The target was bacterial ferrous iron transport protein A.

Target sequence: MKQNDAQKKTITLEDLQPGDEAIISGYSEEIADELRLLEMGLIIGSAVRMIRRAPLGDPLQIRIRGFDLSLRRNVARGILATPTPLK

Starting nanobody, numbered sequentially along its chain: QVQLVESGGGLVQAGGSLRLSCAASGRTSSLKATGWFRQAQGKEREFVATISRSGDIAYYTNSVKGRFTISRDDATNTVYLQMNSLKPEDTAIYYCAAIERPKGVFPPEEEAYDYWGQGTQVTVSS

All structures and binding outcomes here are predictions, with no measurements behind them.

## Round 1: Four swaps across CDR2 and CDR3

Asp56Glu + Ala58Val + Tyr59Pro + Pro107Leu in the binder was predicted to weaken binding greatly, so the starting nanobody remained the template, the best design so far. Originally, Asp56 and Ala58 made backbone-to-backbone hydrogen bonds with target Arg72 and Ser70, Tyr59 lay against target Met40 and Leu69, and Pro107 touched target Phe67. The variant could not be placed reliably. Proline restricts the backbone and may have disturbed the neighboring hydrogen bonds, but no single swap could be blamed.

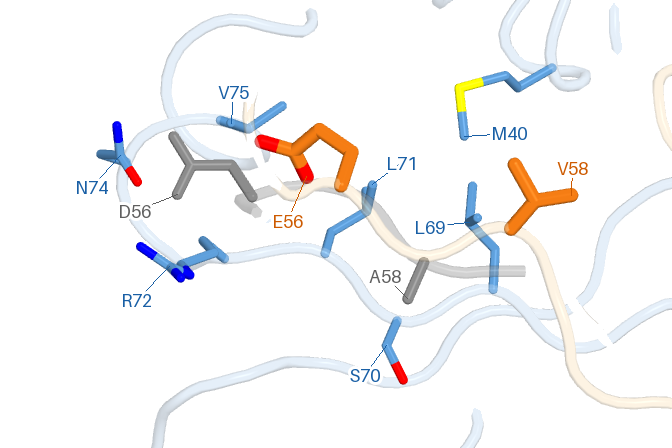
Asp56Glu and Ala58Val near target Ser70, Arg72 and Asn74, with old side chains gray, new ones orange and target residues blue. Throughout, dashed lines are the polar contacts of just the one model drawn; the text follows the consensus of the predictions, so the two can differ.

## Round 2: Asparagine at position 59

Predicted affinity decreased with Tyr59Asn, and the swap was dropped. The CDR2 tyrosine had rested on target Met40 and Leu69, both hydrophobic. No dependable complex emerged for the variant, but a short, polar amide probably covered that surface less well than an aromatic ring.

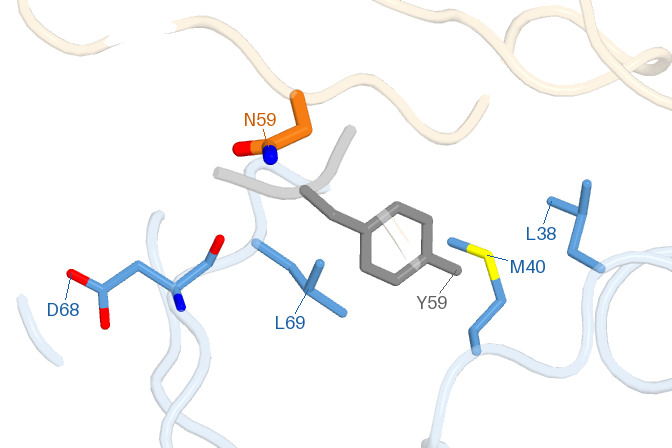
Tyr59Asn beside target Leu38, Met40, Asp68 and Leu69.

## Round 3: A charge reversal in CDR2

Arg53Glu was predicted to weaken binding, leaving the template unchanged. Arg53 had no lasting contact with the target, and the variant's placement was uncertain, so the contacts did not explain this result.

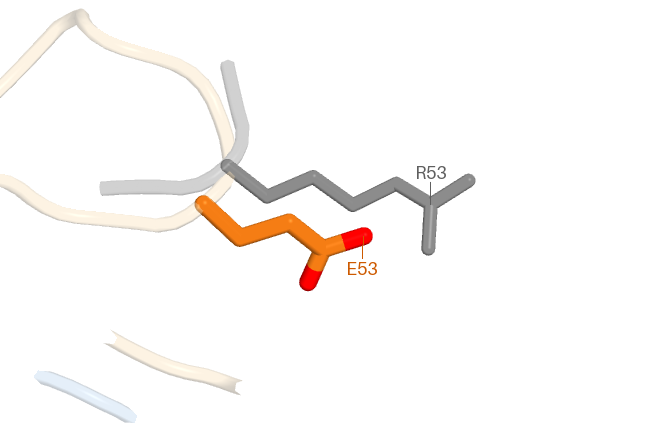
Arg53Glu, with no target residue near enough to be drawn.

## Round 4: Four swaps within CDR2

With Thr50Leu + Ser52Thr + Ser54Ala + Ala58Met, predicted affinity increased, and all four swaps entered the template. Both serines had hydrogen-bonded to Glu34 on a target helix. In their place, Thr52 leaned on target Leu38, while Ala54 only grazed Glu34. Met58 kept the backbone bond to target Ser70 and added packing against target Pro59, Ser70 and Arg72. Position 50 made no steady contact before or after.

Elsewhere, binder Phe47 and Phe106 lost touch with target Phe67 and Gly41, respectively, and binder Lys65 no longer sat near the like-charged target Arg63. The added packing plausibly outweighed the lost hydrogen bonds, although the credit belonged to the group.

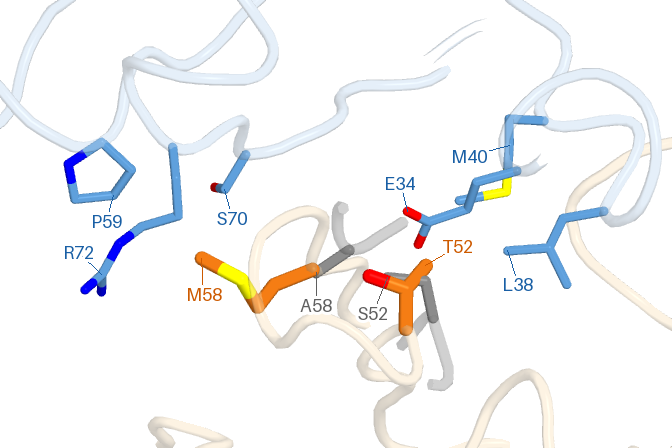
Ala58Met and Ser52Thr with target Glu34, Leu38, Pro59, Ser70 and Arg72.

## Round 5: Tyrosine at position 104

Gly104Tyr in CDR3 brought a large decrease in predicted affinity and was not kept. The glycine had only brushed target Glu39, and the variant had no well-defined binding position. A lightly contacting glycine is not necessarily spare room: the ring may have been too large, or the loop may have needed backbone angles that glycine adopts most easily.

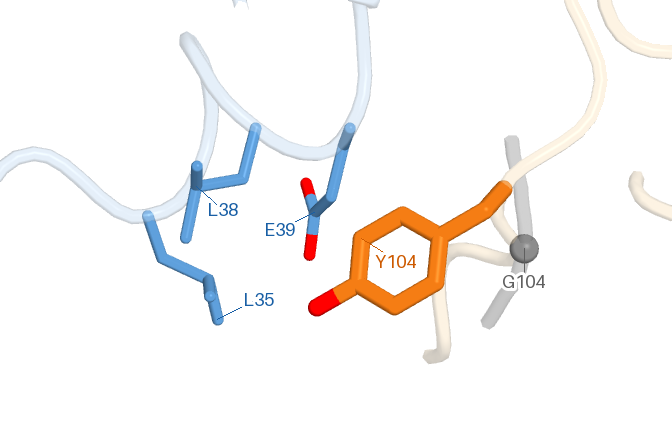
Gly104Tyr near target Leu35, Leu38 and Glu39.

## Round 6: Isoleucine at position 58

Met58Ile was predicted to weaken binding sharply, so methionine stayed. It had stretched across target Pro59, Ser70 and Arg72 while its backbone bonded to Ser70. The isoleucine variant could not be positioned with confidence. Both residues are hydrophobic, but isoleucine is shorter and branches next to the backbone, which suggested that reach and shape mattered here.

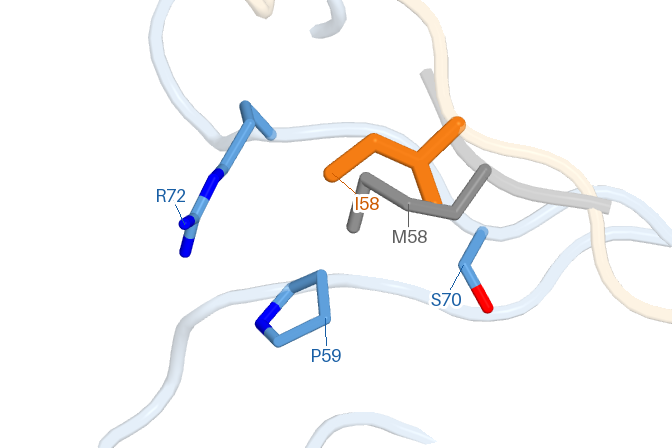
Met58Ile beside target Pro59, Ser70 and Arg72.

## Round 7: Positions 56, 57, 59 and 106

Asp56Gln + Ile57Leu + Tyr59Phe + Phe106Ile greatly decreased predicted affinity and was set aside. In the template, Asp56 bonded to target Arg72 and Asn74, and Ile57 nestled against target Leu71 and Val75. Tyr59 and Phe106 shared target Phe67 and Leu69, with Phe106 also reaching target Met40. No trustworthy complex was obtained. Several modest changes in shape may together have spoiled a close fit.

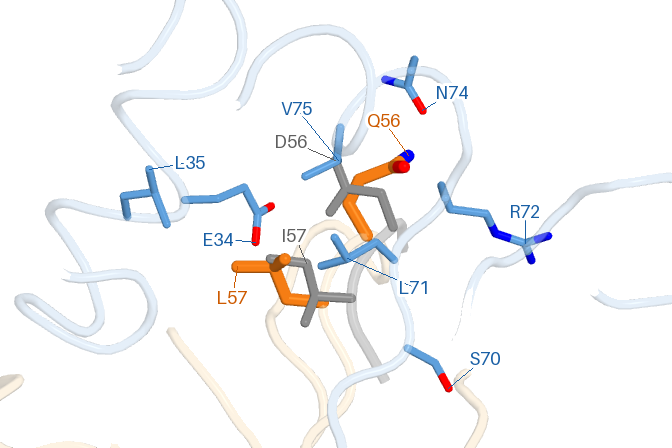
Asp56Gln and Ile57Leu among target Glu34, Leu71, Arg72, Asn74 and Val75.

## Round 8: Histidine at 56, arginine at 105

Asp56His + Val105Arg was predicted to strengthen binding, and the pair joined the template. Asp56 had held its negative charge close to target Glu34. His56 instead hydrogen-bonded to that glutamate, kept the backbone bond to target Arg72, and packed against both residues as well as target Asn74 and Val75. The neighboring binder Ile57 also gained packing and a backbone hydrogen bond with Glu34.

In CDR3, Val105 had made no stable contact, and Arg105 landed near target Arg65, a like charge. Replacing repulsion with hydrogen bonding at position 56 was therefore the likelier source of the gain, though neither swap was tested alone.

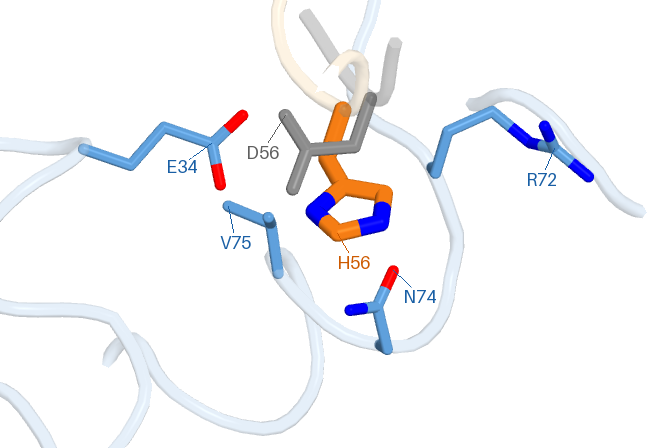
Asp56His with target Glu34, Arg72, Asn74 and Val75.

## Round 9: A hydroxyl at position 106

Phe106Tyr caused a steep decrease in predicted affinity, and the template kept phenylalanine. That CDR3 ring had contacted target Met40, Phe67 and Leu69. Tyrosine touched Met40 and Gly41 of the target instead, and binder Arg105 no longer lay near target Arg65. A hydroxyl is costly to bury without a partner, which may explain why the ring left the hydrophobic patch.

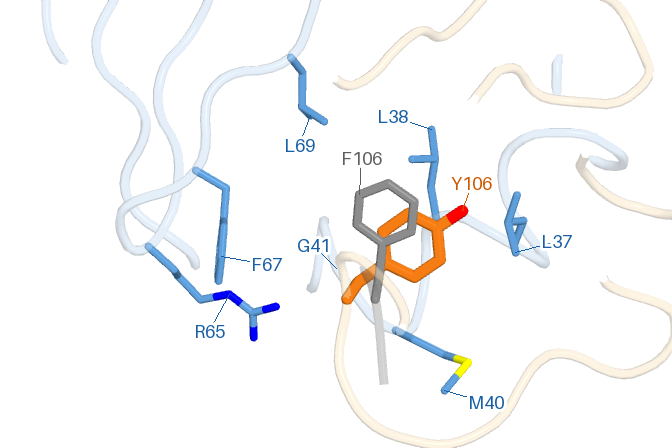
Phe106Tyr near target Met40, Gly41, Phe67 and Leu69.

## Round 10: Tyrosine at position 50

Leu50Tyr increased predicted affinity and was carried forward. Leucine at this CDR2 position, like threonine before it, had made no persistent contact with the target. Tyrosine reached Leu38 on the target helix. As the only swap in the round, it accounted for the gain, probably because its longer, broader side chain bridged a gap to a hydrophobic surface.

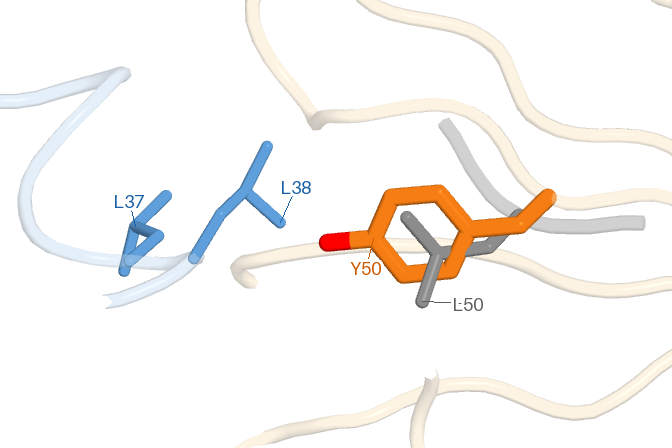
Leu50Tyr beside target Leu37 and Leu38.

## Round 11: Lysine at 50, glutamine at 55

Tyr50Lys + Gly55Gln was predicted to weaken binding severely, and neither swap was adopted. Tyr50 had pressed on target Leu38, while Gly55 had skimmed target Glu34 and Arg72. The variant's contacts were too uncertain to read. Losing the ring, crowding the CDR2 turn with a new side chain, or both could have been responsible.

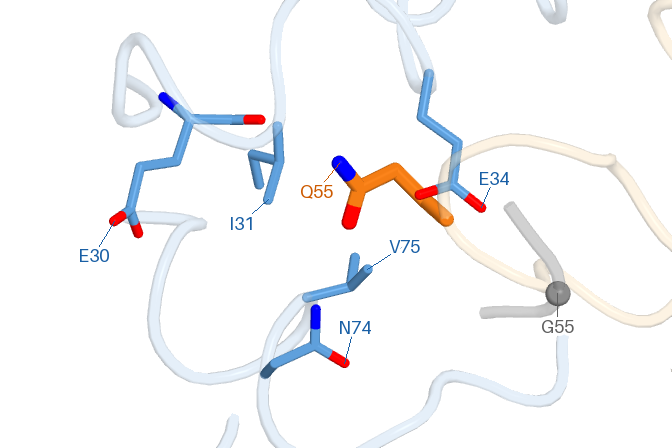
Gly55Gln near target Glu30, Ile31, Glu34, Asn74 and Val75, with the variant laid onto the earlier design's pose.

## Round 12: Four swaps across CDR1 and CDR2

For Lys32His + Tyr50Val + Ile57Asn + Tyr59Met, predicted affinity decreased greatly, and the template stood. Each replaced residue had touched hydrophobic target side chains: Lys32 met Leu37, Tyr50 met Leu38, Ile57 met Leu38, Leu71 and Val75, and Tyr59 met Phe67 and Leu69. No reliable arrangement was found for the variant. Removing two rings and making position 57 polar probably stripped away too much nonpolar contact.

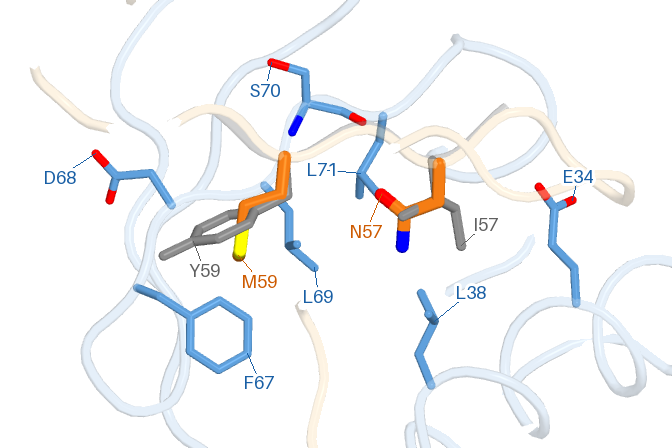
Ile57Asn and Tyr59Met near target Leu38, Phe67, Leu69 and Leu71, with the variant overlaid on the earlier design's pose.

## Round 13: Tyrosine at position 57

Ile57Tyr was predicted to weaken binding by a wide margin, so isoleucine remained. It had fitted among target Glu34, Leu38, Leu71 and Val75, with its backbone bonded to Glu34. The variant yielded no convincing complex. A rigid ring with a polar tip was probably too much for a site already bordered by so many side chains.

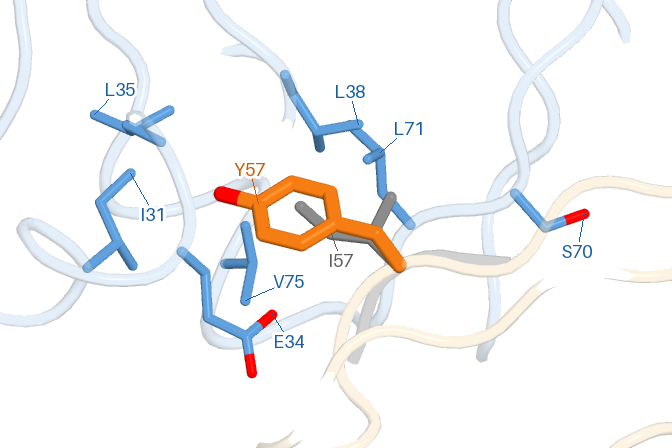
Ile57Tyr among target Glu34, Leu35, Leu38, Leu71 and Val75.

## Round 14: Lysine alone at position 50

On its own, Tyr50Lys sharply decreased predicted affinity and was rejected. This showed that the glutamine of round 11 was not needed for a large predicted loss. The binder again could not be placed securely, but a flexible, charged lysine was presumably a poor substitute for a ring against target Leu38.

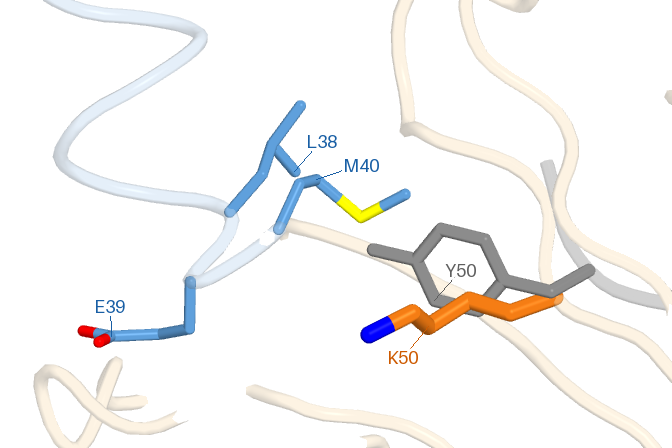
Tyr50Lys near target Leu38, Glu39 and Met40.

## Round 15: Positions 52, 54, 56 and 58

Thr52Phe + Ala54Ser + His56Asp + Met58Lys was predicted to weaken binding greatly and left the template as it was. By this stage Thr52, Ala54 and His56 all touched target Glu34, with the threonine and histidine hydrogen-bonding to it. The variant's geometry was unresolved. Phe52 could offer no side-chain hydrogen bond, Asp56 may have restored the repulsion with Glu34, and Lys58 may have repelled target Arg72, where methionine had packed.

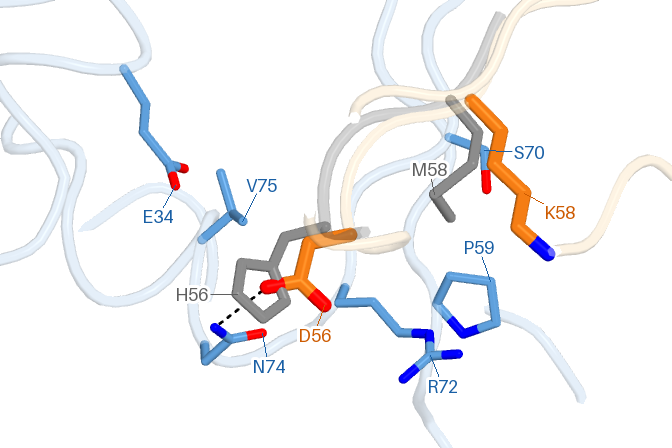
His56Asp and Met58Lys with target Glu34, Pro59, Ser70 and Arg72.

## Round 16: Positions 50, 56, 59 and 104

After Tyr50Asp + His56Tyr + Tyr59Ile + Gly104Pro, predicted affinity decreased steeply, and the set was discarded. The binder shifted on the target. Asp50 lost the contact with target Leu38, and Tyr56 kept the backbone bond to target Arg72 but none of histidine's contacts with target Glu34. Ile59 still lay on target Phe67 and Leu69.

Binder Ile57 also lost its bond to target Glu34, while Met58 and Phe106 parted from target Pro59 and Leu38. New packing of Pro104 on target Met40 and Phe106 on target Arg65 apparently did not compensate.

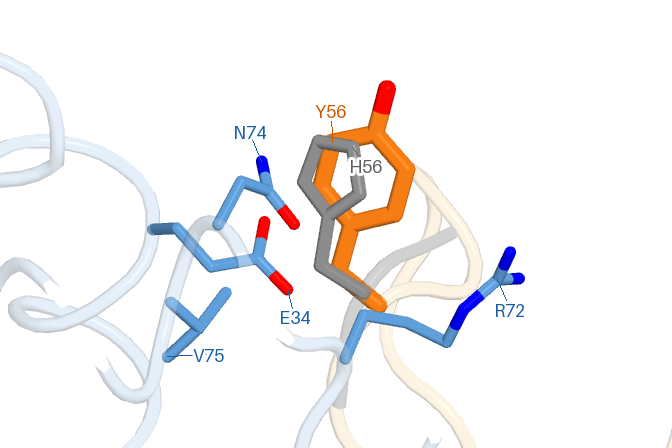
His56Tyr beside target Glu34, Arg72, Asn74 and Val75.

## Round 17: Glutamate at 59, phenylalanine at 107

Tyr59Glu + Pro107Phe was predicted to weaken binding drastically and was not retained. Tyr59 had covered target Phe67 and Leu69, while Pro107 only just reached Phe67. Without a credible complex, the cause remained open. Glutamate would have put a charge on a hydrophobic patch beside the acidic target Asp68, and replacing proline may have reshaped CDR3.

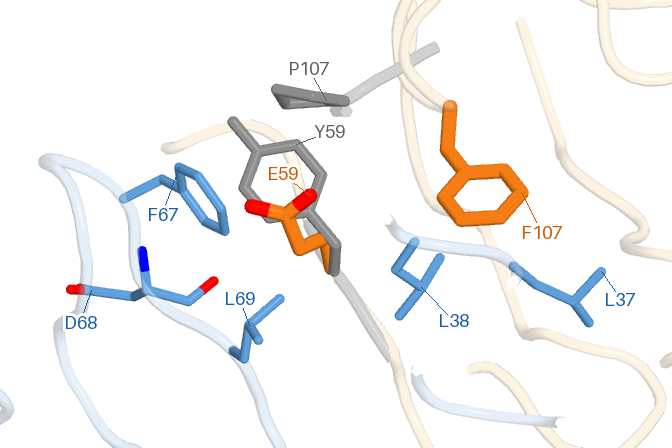
Tyr59Glu and Pro107Phe near target Phe67, Asp68 and Leu69, with the variant superimposed on the earlier design's pose.

## Round 18: Arginine at position 54

Ala54Arg decreased predicted affinity, so alanine stayed. Arginine packed against target Glu34 as alanine had, but formed no salt bridge despite the opposite charges. Meanwhile, binder Ile57 lost its backbone hydrogen bond to that glutamate. The larger side chain seemed to disturb an existing network without adding to it.

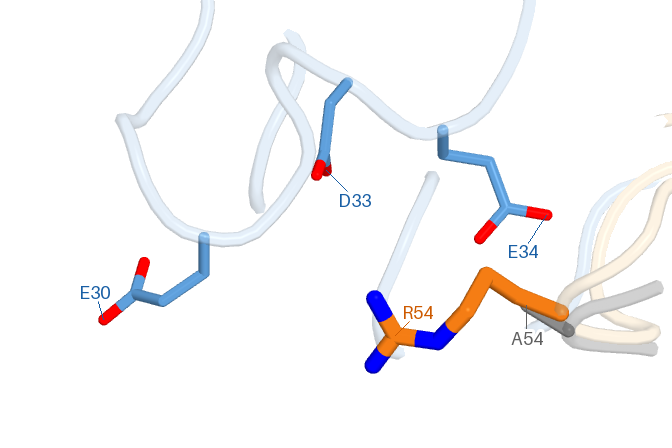
Ala54Arg near target Glu30, Asp33 and Glu34.

## Round 19: Serine at 52, phenylalanine at 59

Thr52Ser + Tyr59Phe was predicted to weaken binding greatly, and the template was unchanged. Ser52 kept the hydrogen bond to target Glu34 but lost threonine's packing there. Phe59 stayed on target Phe67 and Leu69 and also touched target Asp68, while binder Phe106 gained contact with target Met40. Only a methyl and a hydroxyl were removed, and the contacts did not account for so large an effect.

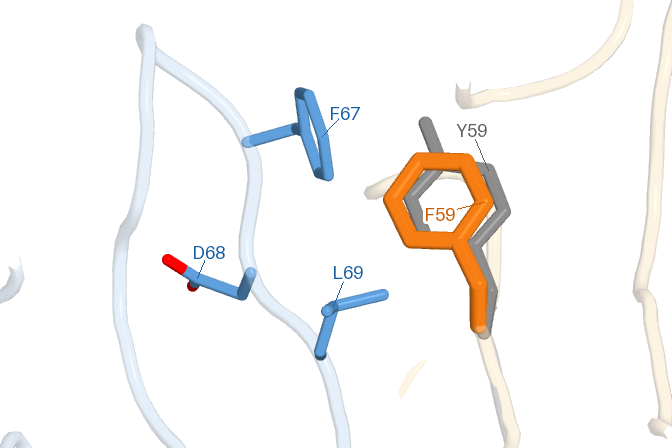
Tyr59Phe beside target Phe67, Asp68 and Leu69.

## The resulting design and what the target favored

The best design was the template from round 10, carrying Thr50Tyr + Ser52Thr + Ser54Ala + Asp56His + Ala58Met + Val105Arg. Its interface was modelled confidently, and its predicted affinity was far higher than that of the starting nanobody.

Final sequence: QVQLVESGGGLVQAGGSLRLSCAASGRTSSLKATGWFRQAQGKEREFVAYITRAGHIMYYTNSVKGRFTISRDDATNTVYLQMNSLKPEDTAIYYCAAIERPKGRFPPEEEAYDYWGQGTQVTVSS

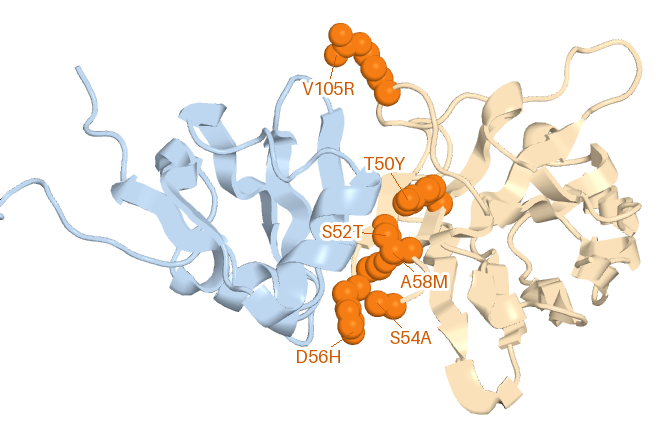
The whole final complex, with the target pale blue, the binder pale orange and side chains that differ from the start as orange spheres.

The predictions favored an interface carried mainly by CDR2, with the backbones of binder positions 56 and 58 bonded to target Arg72 and Ser70. Around target Glu34, they favored hydrogen-bonding Thr52 and His56 alongside a small Ala54. Hydrophobic contacts called for particular shapes: a tyrosine at 50 to reach target Leu38, a compact isoleucine at 57 against target Leu38, Leu71 and Val75, and an unbranched methionine at 58 extending to target Pro59. The binder's Tyr59 and Phe106 rings covered target Phe67 and Leu69. At the edges, binder Lys32 rested on target Leu37, and framework Lys65 formed a salt bridge with target Asp68.

The predictions disfavored lysine at binder position 50, glutamate at 53, bulky replacements at 54, 57 and 104, branched isoleucine at 58, a small polar residue at 59 and a ring hydroxyl at 106. Combined swaps also suggested avoiding an acidic side chain at 56, next to target Glu34.